Client: The target is a SPOR domain-containing protein from Desulfovibrio: MINICGTFHVHIGTFACPKEAQKLASTLVQQGFSASNPAPIHRNGHALWTVRVGSYPNIRQARSVSSSLAEQHPDVRIKPAI

The starting antibody Fv, numbered sequentially along each chain, is: VH: QVQLQESGPGLVKPSETLSLTCTVSGGSSSFSRSSWGWIRQPPGKGLEWIGSIDGYGGARYNPSLKSRVTISVDTSKNQFSLKMNSMTAADTAVYYCARSEFIRSRGGGWRTSGYFDYWGQGTLVTVSS VL: QSALTQPPSVSGAPGQRVAISCTGSSANIGDSNYVHWYQQLPRTAPKLLIYGSKNRASGVPDRFSGSQSGTSASLVITGLQPEDEADYFCQSLDTNLLAWVFGTGTKVTVL

Here is the predicted structure of the unmutated complex.
Amino acid sequence: MINICGTFHVHIGTFACPKEAQKLASTLVQQGFSASNPAPIHRNGHALWTVRVGSYPNIRQARSVSSSLAEQHPDVRIKPAI
Amino acid sequence: QVQLQESGPGLVKPSETLSLTCTVSGGSSSFSRSSWGWIRQPPGKGLEWIGSIDGYGGARYNPSLKSRVTISVDTSKNQFSLKMNSMTAADTAVYYCARSEFIRSRGGGWRTSGYFDYWGQGTLVTVSS
Amino acid sequence: QSALTQPPSVSGAPGQRVAISCTGSSANIGDSNYVHWYQQLPRTAPKLLIYGSKNRASGVPDRFSGSQSGTSASLVITGLQPEDEADYFCQSLDTNLLAWVFGTGTKVTVL
């Protein structure tokens, strides 16, 4: 089951400042969530940093985690892990 | 009251894979409300966090070990496991499993701050030919 | 791999006060991350002593106290007892590594 296609991330947000993204990730870890290091992406010629929690083996477990995050992070989205 | 117990081989040959299991019993019955960790201690030395897994299956690993460590959870058996590839003599240590305390917030679903409130007794793993 | 720095040993007579420092960096204790403390008696597993920098775990006597300031934390034992002879470890999150890091450990000897 682990490291198999069909897993899911909970996407928290995207940030221009990597230090702010890293600090959010550390805050999530302190709260008991399994955040990974922010991942870089490029959009419209700018480097951005995504903050994610996961990965989880099915959508039901990702929804449970997403629900726990939504109060403080209303823009959370569940996305397939690649 | 929560109890954790490590099980697995006490002797592993160099280059082989260590496989340990932690069985959780007593008080708390929900893996989804706790985080579960593996910590090791070389004889006479300090503690090293190997990794943790939350009750939904999200895992985090010490970057120094990440390339050769896998942690998994089996909620049907109240167990979580450690697999560590490519063992060397430097990996000889007492291996502990532990629970991070879970505290439910007012808004629902909050998790603990990552301190380990219950520990197994530890199992010595020696890497020797 | 990375560690918080603790003195290798401290000692005191029964009834005395000892303090154990835990020194980190701006990436861990200095990033306002909590510090937790563990007691390890000989040949036993670690036991949670202090969590959230200053809160005593259940059953821990009030002669144990913790504090945090800047890039450092401190564990203080007042009224030192023979049973306090043990190894003590601090723990914090390193923000850069996203990893739990432990201190190098301090052996407390009761004279």
């Amino acid at each position: 089951m682990i490291n198999i296609c069909g897993t899911f991330h909970v996407h928290i947000g995207t940030f221009a400042c990597p230090k702010e993204a890293q600090k959010l990730a550390s805050t999530l870890v302190q709260q008991g969530f399994s955040a990974s290091n922010p991942a870089p992406i490029h959009r419209n010629g700018h480097a951005l940093w995504t903050v994610r929690v996961g990965s989880y083996p099915n959508i039901r477990q990702a929804r449970s985690v997403s629900s726990s995050l939504a109060e403080q992070h209303p823009d959370v989205r569940i996305k397939p892990a690649i | 009251q929560v109890q954790l117990q490590e099980s697995g081989p006490g002797l592993v040959k160099p280059s082989e894979t260590l496989s340990l299991t932690c069985t959780v019993s007593g008080g708390s019955s929900s893996f989804s409300r706790s985080s579960w960790g593996w910590i090791r201690q070389p004889p006479g030395k300090g503690l090293e966090w190997i990794g943790s897994i939350d009750g939904y299956g999200g895992a985090r690993y010490n970057p120094s070990l990440k390339s050769r460590v896998t942690i998994s959870v089996d909620t049907s058996k109240n167990q979580f496991s450690l697999k560590m590839n490519s063992m060397t003599a430097a990996d000889t240590a007492v291996y502990y499993c532990a629970r991070s305390e879970f505290i439910r917030s007012r808004g629902g679903g909050w998790r603990t701050s990552g301190y380990f409130d219950y520990w197994g007794q530890g199992t010595l793993v020696t890497v020797s030919s | 791999q990375s560690a918080l720095t603790q003195p290798p040993s401290v000692s005191g007579a029964p009834g005395q006060r000892v303090a154990i420092s835990c020194t980190g960096s701006s990436a861990n204790i200095g990033d306002s991350n909590y510090v937790h403390w563990y007691q390890q008696l000989p040949r036993t597993a670690p036991k949670l002593l202090i969590y959230g920098s200053k809160n005593r775990a259940s059953g821990v006597p009030d002669r144990f106290s913790g504090s945090q300031s800047g890039t450092s934390a401190s564990l203080v034992i007042t009224g030192l007892q023979p049973e306090d002879e043990a190894d003590y470890f601090c723990q914090s999150l390193d923000t850069n590594l996203l990893a739990w890091v432990f201190g190098t450990g301090t052996k407390v000897t009761v004279l």

Consultant: Every structure and outcome here is computed, with no binding measurements behind it.

Client: Does the heavy G58P/A59Y mutant retain, exceed or fall short of the starting design's predicted binding?

Consultant: It is predicted to fall far short, with no reliable docked structure. In CDR-H2, the Gly58 backbone hydrogen-bonds to target Ser34, and Ala59 grazes target Gly54. Proline restricts the backbone and lacks an amide hydrogen, while tyrosine needs much more room than alanine, so either could be responsible. The start remains our reference, the best design so far.

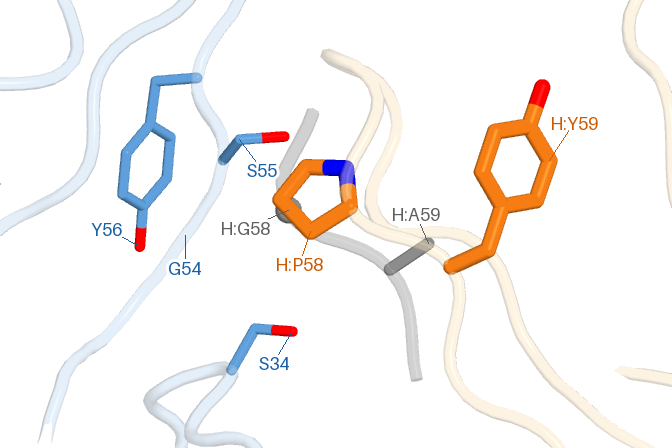
Heavy G58P/A59Y near target Ser34, Gly54, Ser55 and Tyr56, with old side chains gray, new ones orange and target residues blue. Each close-up shows one of several predicted models, with close polar atoms joined by dashes; the text follows the consensus of the predictions, so the two can differ.

Client: Is the mutant with heavy A59L and light L98A a stronger binder than the reference?

Consultant: No, it is predicted to be far weaker, and its placement is uncertain. Light Leu98, in CDR-L3, lies against target Ala25, Ser26, Val29, Ser36 and Asn37, a patch alanine is probably too short to cover. Leucine at heavy 59 may also crowd the target, and the two effects can't be separated.

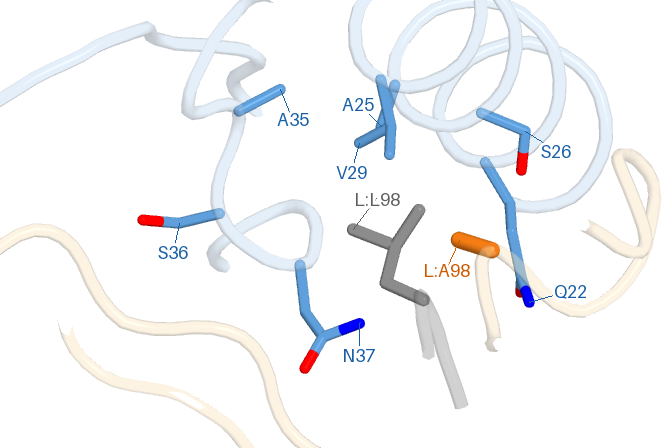
Light L98A beside target Ala25, Ser26, Val29, Ser36 and Asn37.

Client: Is heavy G57Y expected to increase affinity?

Consultant: No, a large decrease is expected, and no convincing complex forms. Gly57 only brushes target Ser55 and Tyr56. Its CDR-H2 turn may need a backbone shape that glycine adopts easily, or may lack space for a ring.

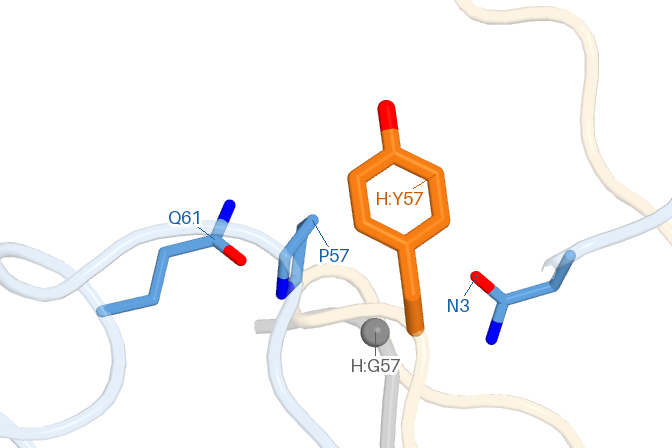
Heavy G57Y with target Asn3, Pro57 and Gln61.

Client: Does light L93G gain or lose affinity compared with the reference?

Consultant: It loses predicted affinity. Leu93, in CDR-L3, rests on Ser26, Val29 and Gln30 of a target helix, and glycine keeps none of that. The heavy chain shifts too: its Tyr56 gains a hydrogen bond to target Ser68, but its Thr112 loses one to target Gly32. The leucine's nonpolar cover seems to help seat the antibody.

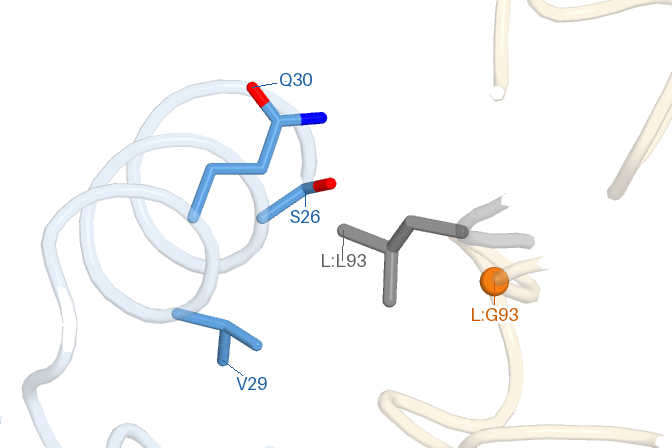
Light L93G facing target Ser26, Val29 and Gln30.

Client: Frankly, is light Y34R/W100F bad news for binding?

Consultant: No, the prediction is about neutral, so the reference stays. Tyr34 in CDR-L1 skims target Gln30, and Trp100 in CDR-L3 presses on target Val29 and Gln30. Neither replacement holds a lasting contact. A new hydrogen bond from the light Ser32 backbone to target Gln30 may compensate, as may heavy Thr112 settling against target Gly32.

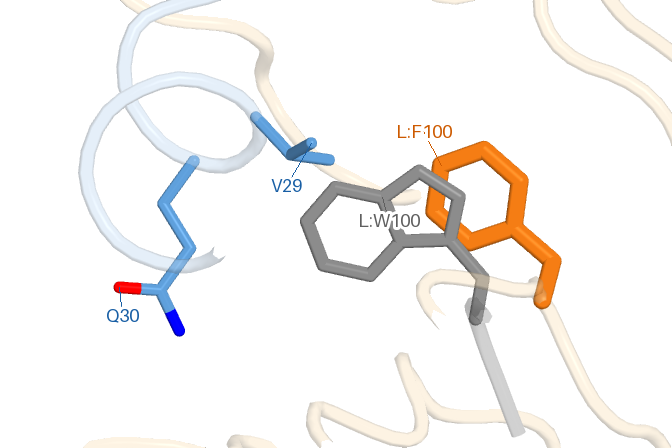
Light W100F next to target Val29 and Gln30.

Client: Does light S32G/Y34G retain, exceed or fall short of the reference's binding?

Consultant: It exceeds it in the prediction and becomes the reference. Position 32 has no stable target contact before or after, and position 34 still only skims target Gln30. Heavy Arg111 even loses target Phe33, and heavy Thr112 its backbone bond to target Gly32. The contacts don't explain the gain, though two glycines might let CDR-L1 settle more comfortably.

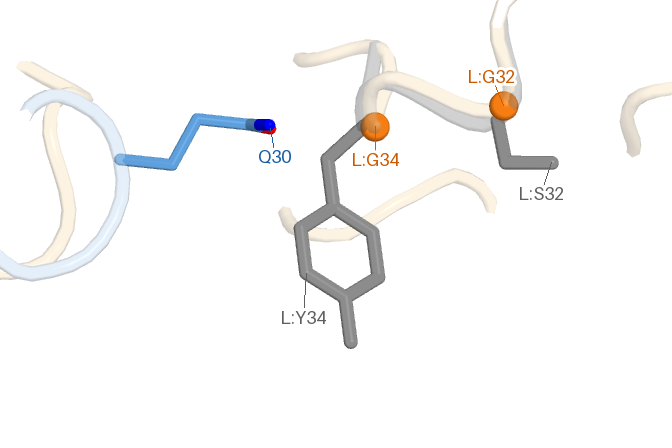
Light S32G/Y34G near target Gln30.

Client: Is heavy Y56G with light T95V a stronger binder?

Consultant: No, far weaker by prediction, with no dependable binding arrangement. Heavy Tyr56 spreads its ring across the target's Tyr56, Gln61, Ser64 and Val65, and glycine removes that surface. Light Thr95 sits on target Gln22 and Ser26, with a backbone hydrogen bond to Gln22. Since valine is similar in shape, I suspect the missing ring more, but neither change is tried alone.

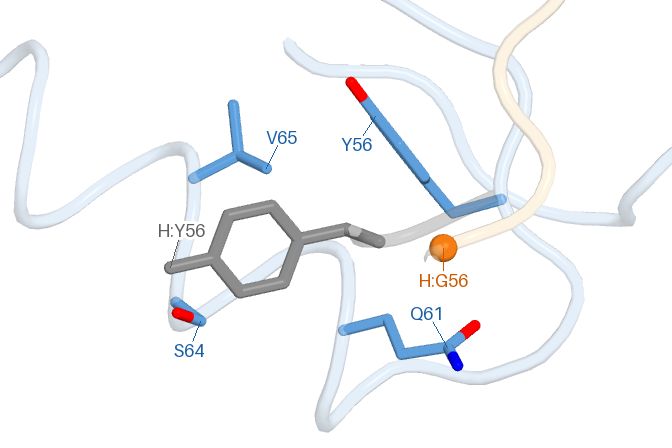
Heavy Y56G against target Tyr56, Gln61, Ser64 and Val65.

Client: Should we expect light W100K to increase affinity?

Consultant: No, expect a large decrease. Lysine gives up the packing on target Val29 and Gln30, and light Asp31 loses its backbone bond to target Lys23. Phenylalanine also lost that packing, yet was tolerated in the earlier double mutant. Perhaps an aromatic ring here supports the surrounding loops in a way that a flexible, charged chain cannot.

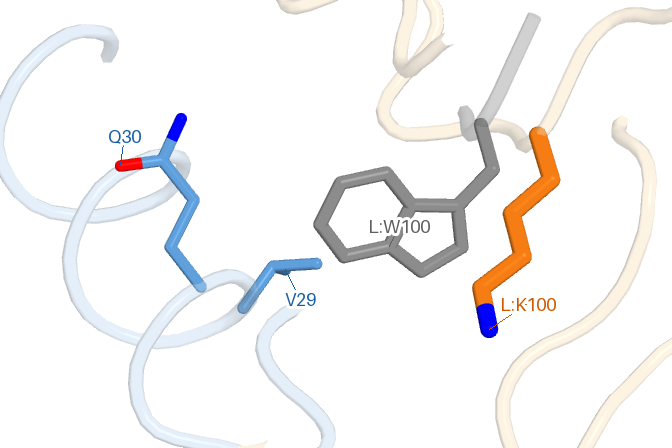
Light W100K beside target Val29 and Gln30.

Client: Does heavy R60G gain or lose affinity?

Consultant: It loses a great deal in the model. Arg60, in CDR-H2, lies along target Val29 and Ser34, whereas glycine hardly reaches Ser34. Neighbouring contacts rearrange, with heavy Asp54 slipping off target Tyr56. The arginine has no salt bridge to the target, so its value probably lies in its long side chain filling space.

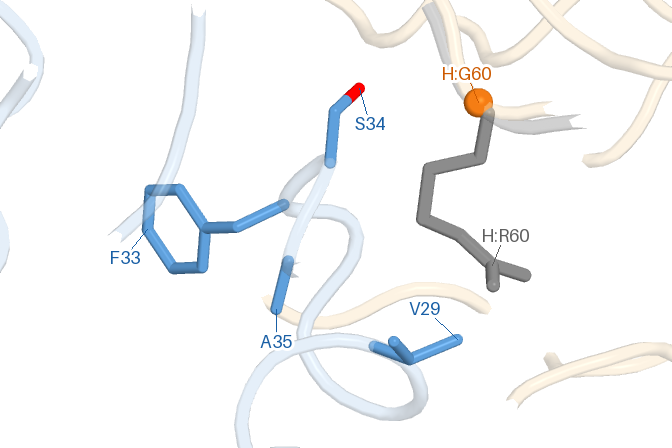
Heavy R60G with target Val29, Phe33, Ser34 and Ala35.

Client: Is heavy T112L bad news for binding?

Consultant: Yes, predicted binding suffers. Thr112, in CDR-H3, only grazes target Gln30. Leucine adds a backbone-to-backbone hydrogen bond with Gln30 and leans on target Gly32, but heavy Asp54 loses its packing on target Tyr56, and light Asp31 its packing and backbone bond with target Lys23. The larger side chain may buy local contact by nudging the whole antibody.

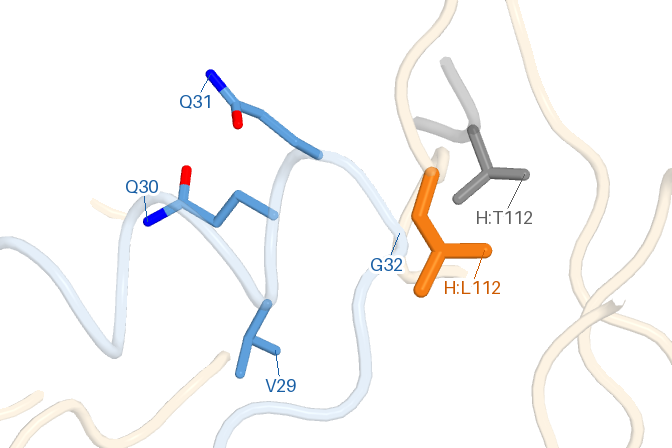
Heavy T112L along target Val29, Gln30, Gln31 and Gly32.

Client: Does heavy G114Q match, exceed or fall short of the reference?

Consultant: It exceeds its predicted binding and takes over as the reference. Gly114, in CDR-H3, scarcely meets target Gln30. Glutamine lies against that residue and hydrogen-bonds to the backbone of target Val29. Carbonyls near a helix end often lack partners, so an amide that reaches one plausibly outweighs light Trp100 losing contact with Val29.

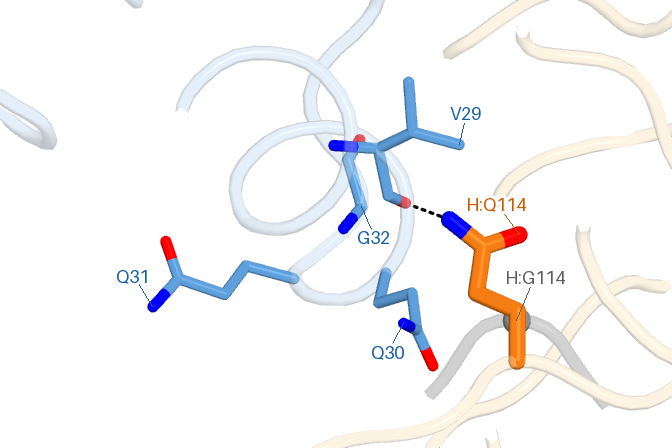
Heavy G114Q beside target Val29, Gln30, Gln31 and Gly32.

Client: Is the heavy G57I mutant a stronger binder?

Consultant: No, it is predicted to be much weaker and cannot be placed with confidence. Gly57 sits lightly against target Ser55, Tyr56 and Pro57. Branched isoleucine fares as badly as tyrosine did, which strengthens the inference that this turn needs glycine's small size or backbone freedom.

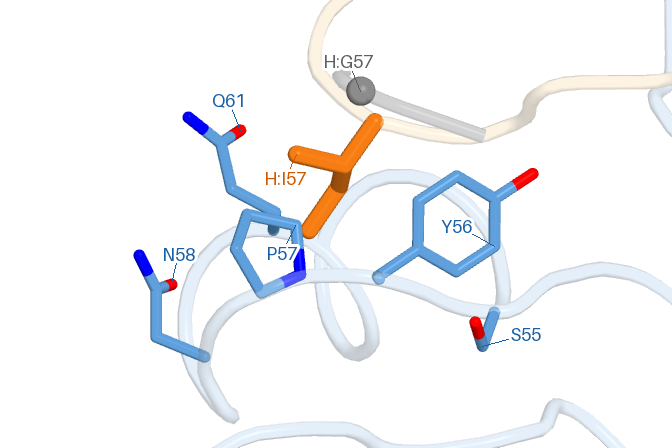
Heavy G57I, overlaid on the reference pose, near target Ser55, Tyr56, Pro57 and Gln61.

Client: Is heavy G58D with light L97I expected to raise affinity?

Consultant: No, a large drop is expected. Heavy Asp58 hydrogen-bonds to target Ser34 and the Ser55 backbone, and touches target Gly54. But heavy Asp54 loses its hydrogen bonds to target Ser34 and Tyr56, along with its packing. The new carboxylate may displace the nearby one through competition or repulsion. Light 97 just brushes target Asn37 either way, making it the less likely cause.

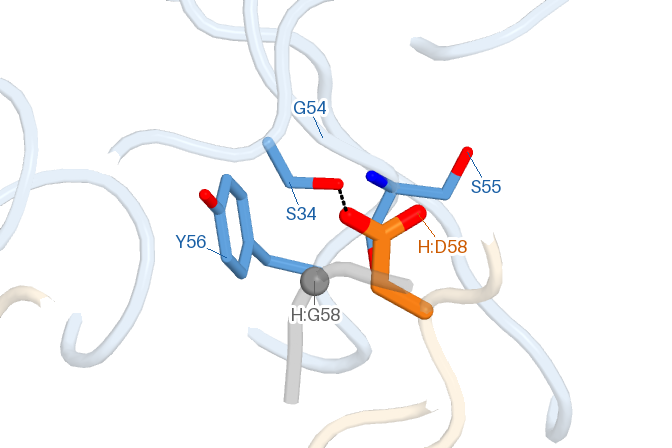
Heavy G58D with target Ser34, Gly54, Ser55 and Tyr56.

Client: Does heavy D54K/G57N gain or lose affinity?

Consultant: It is computed to lose heavily, with no trustworthy pose. Asp54 accepts hydrogen bonds from target Ser34 and Tyr56, which a longer, positive lysine cannot do. Asparagine also replaces the sensitive Gly57, so both changes are suspects.

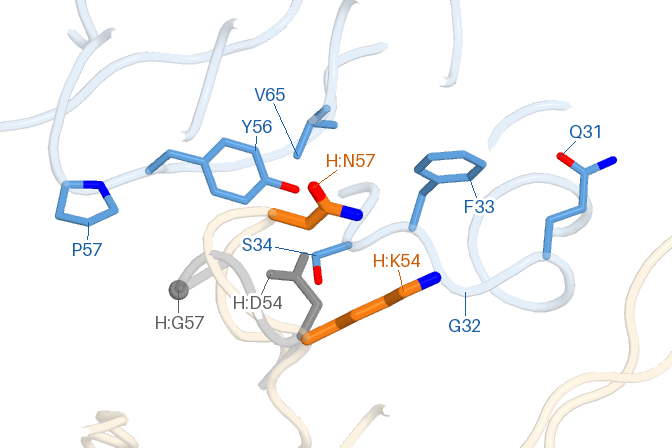
Heavy D54K/G57N, overlaid on the reference pose, near target Phe33, Ser34, Tyr56 and Pro57.

Client: Is heavy D54R by itself bad news?

Consultant: Yes, predicted binding suffers badly, and the docking is again unresolved. This time position 54 is isolated. Arginine is a bulky hydrogen-bond donor, while the hydroxyls of target Ser34 and Tyr56 appear to favor a compact acceptor.

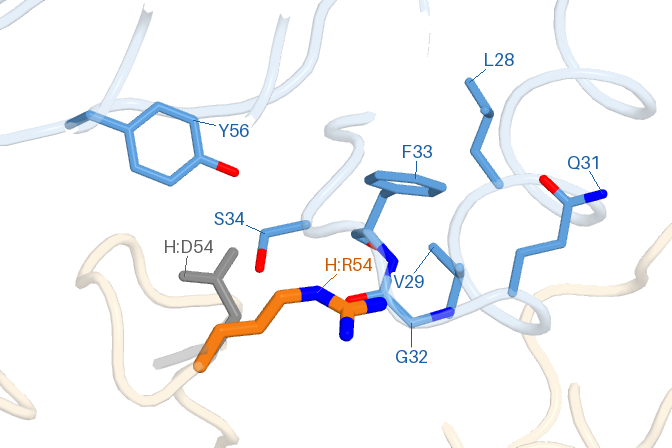
Heavy D54R, overlaid on the reference pose, near target Gly32, Phe33, Ser34 and Tyr56.

Client: Does heavy D54Y/F102V retain, exceed or fall short of the reference's binding?

Consultant: The prediction falls far short, without a credible bound structure. Tyrosine avoids the positive charge, but is probably too large to reproduce the aspartate's bonds to target Ser34 and Tyr56. Valine also removes the CDR-H3 ring that rests on target Gly32, which may contribute.

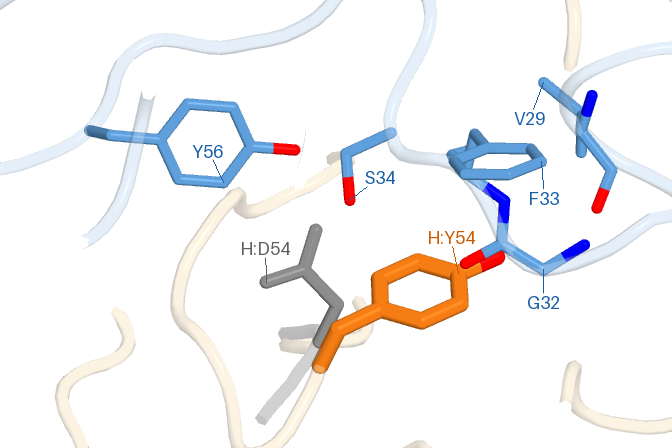
Heavy D54Y, overlaid on the reference pose, near target Gly32, Phe33, Ser34 and Tyr56.

Client: Is heavy Y56W/T112A a stronger binder?

Consultant: No, it is modelled as weaker. Tryptophan keeps contact with target Tyr56 and Val65, adds Phe33 and hydrogen-bonds to Ser64, but leaves Gln61. Heavy Asp54 no longer packs against target Tyr56, perhaps displaced by the wider ring. Ala112, like threonine, only skims the target around Gln30 and Gln31, though its share of the loss is unknown.

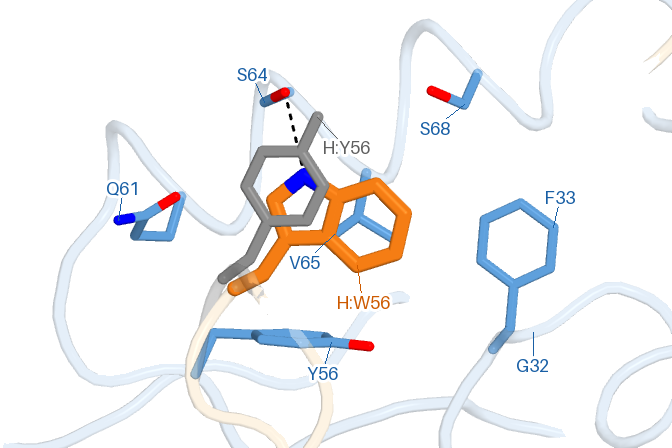
Heavy Y56W among target Phe33, Tyr56, Gln61, Ser64 and Val65.

Client: Is heavy W110Y/T112V expected to increase affinity?

Consultant: Yes, an increase is expected, and both changes are kept. In CDR-H3, Trp110 has no persistent target contact, whereas tyrosine reaches target Gln72. Valine, about threonine's size, still just grazes target Gln30. Heavy Gln114 gains a backbone bond to that Gln30 and light Trp100 packs against it, while light Asn33 and Thr95 lose hydrogen bonds to target Gln30 and Ser26, respectively. The loop may fit better overall, but neither change can take the credit alone.

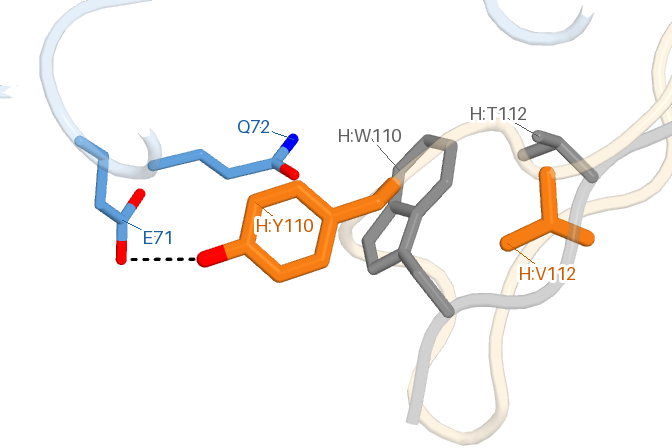
Heavy W110Y/T112V near target Glu71 and Gln72, with the previous binder overlaid on the new pose.

Client: Which design is best overall?

Consultant: That last mutant, which carries light S32G/Y34G and heavy W110Y/T112V/G114Q. It is predicted to bind far better than the start, with a confidently modelled interface: VH: QVQLQESGPGLVKPSETLSLTCTVSGGSSSFSRSSWGWIRQPPGKGLEWIGSIDGYGGARYNPSLKSRVTISVDTSKNQFSLKMNSMTAADTAVYYCARSEFIRSRGGGYRVSQYFDYWGQGTLVTVSS VL: QSALTQPPSVSGAPGQRVAISCTGSSANIGDGNGVHWYQQLPRTAPKLLIYGSKNRASGVPDRFSGSQSGTSASLVITGLQPEDEADYFCQSLDTNLLAWVFGTGTKVTVL

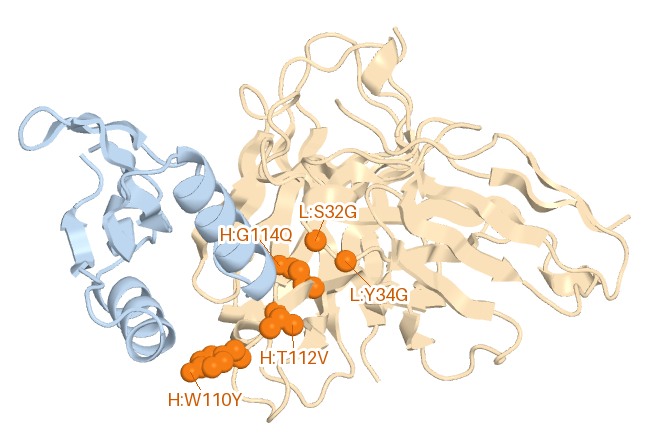
The final complex, with the target pale blue, the binder pale orange and side chains that differ from the start as orange spheres.

Client: What does this target want from a binder?

Consultant: Around target Ser34 and Tyr56, the predictions favor the original CDR-H2: a short hydrogen-bond acceptor at heavy Asp54, a ring at heavy Tyr56, glycines at heavy 57 and 58, and the long side chain of heavy Arg60.

Along the target helix from Gln22 to Gln30, they favor nonpolar cover from light Leu93 and probably Leu98, with an aromatic at light 100. Light Asp31 forms a salt bridge with target Lys23, and the backbones of light Thr95 and Asn96 bond to target Gln22. Heavy Gln114, reaching the backbone of target Val29, is the one gain traced to a single change. Glycines at light 32 and 34 are favored as a pair, as are heavy Tyr110 and Val112.

The predictions argue against bulky or positive residues at heavy 54, enlarging heavy 57 to 59, lysine at light 100, leucine at heavy 112, and trimming side chains that cover the target. New contacts tend not to pay when they dislodge heavy Asp54.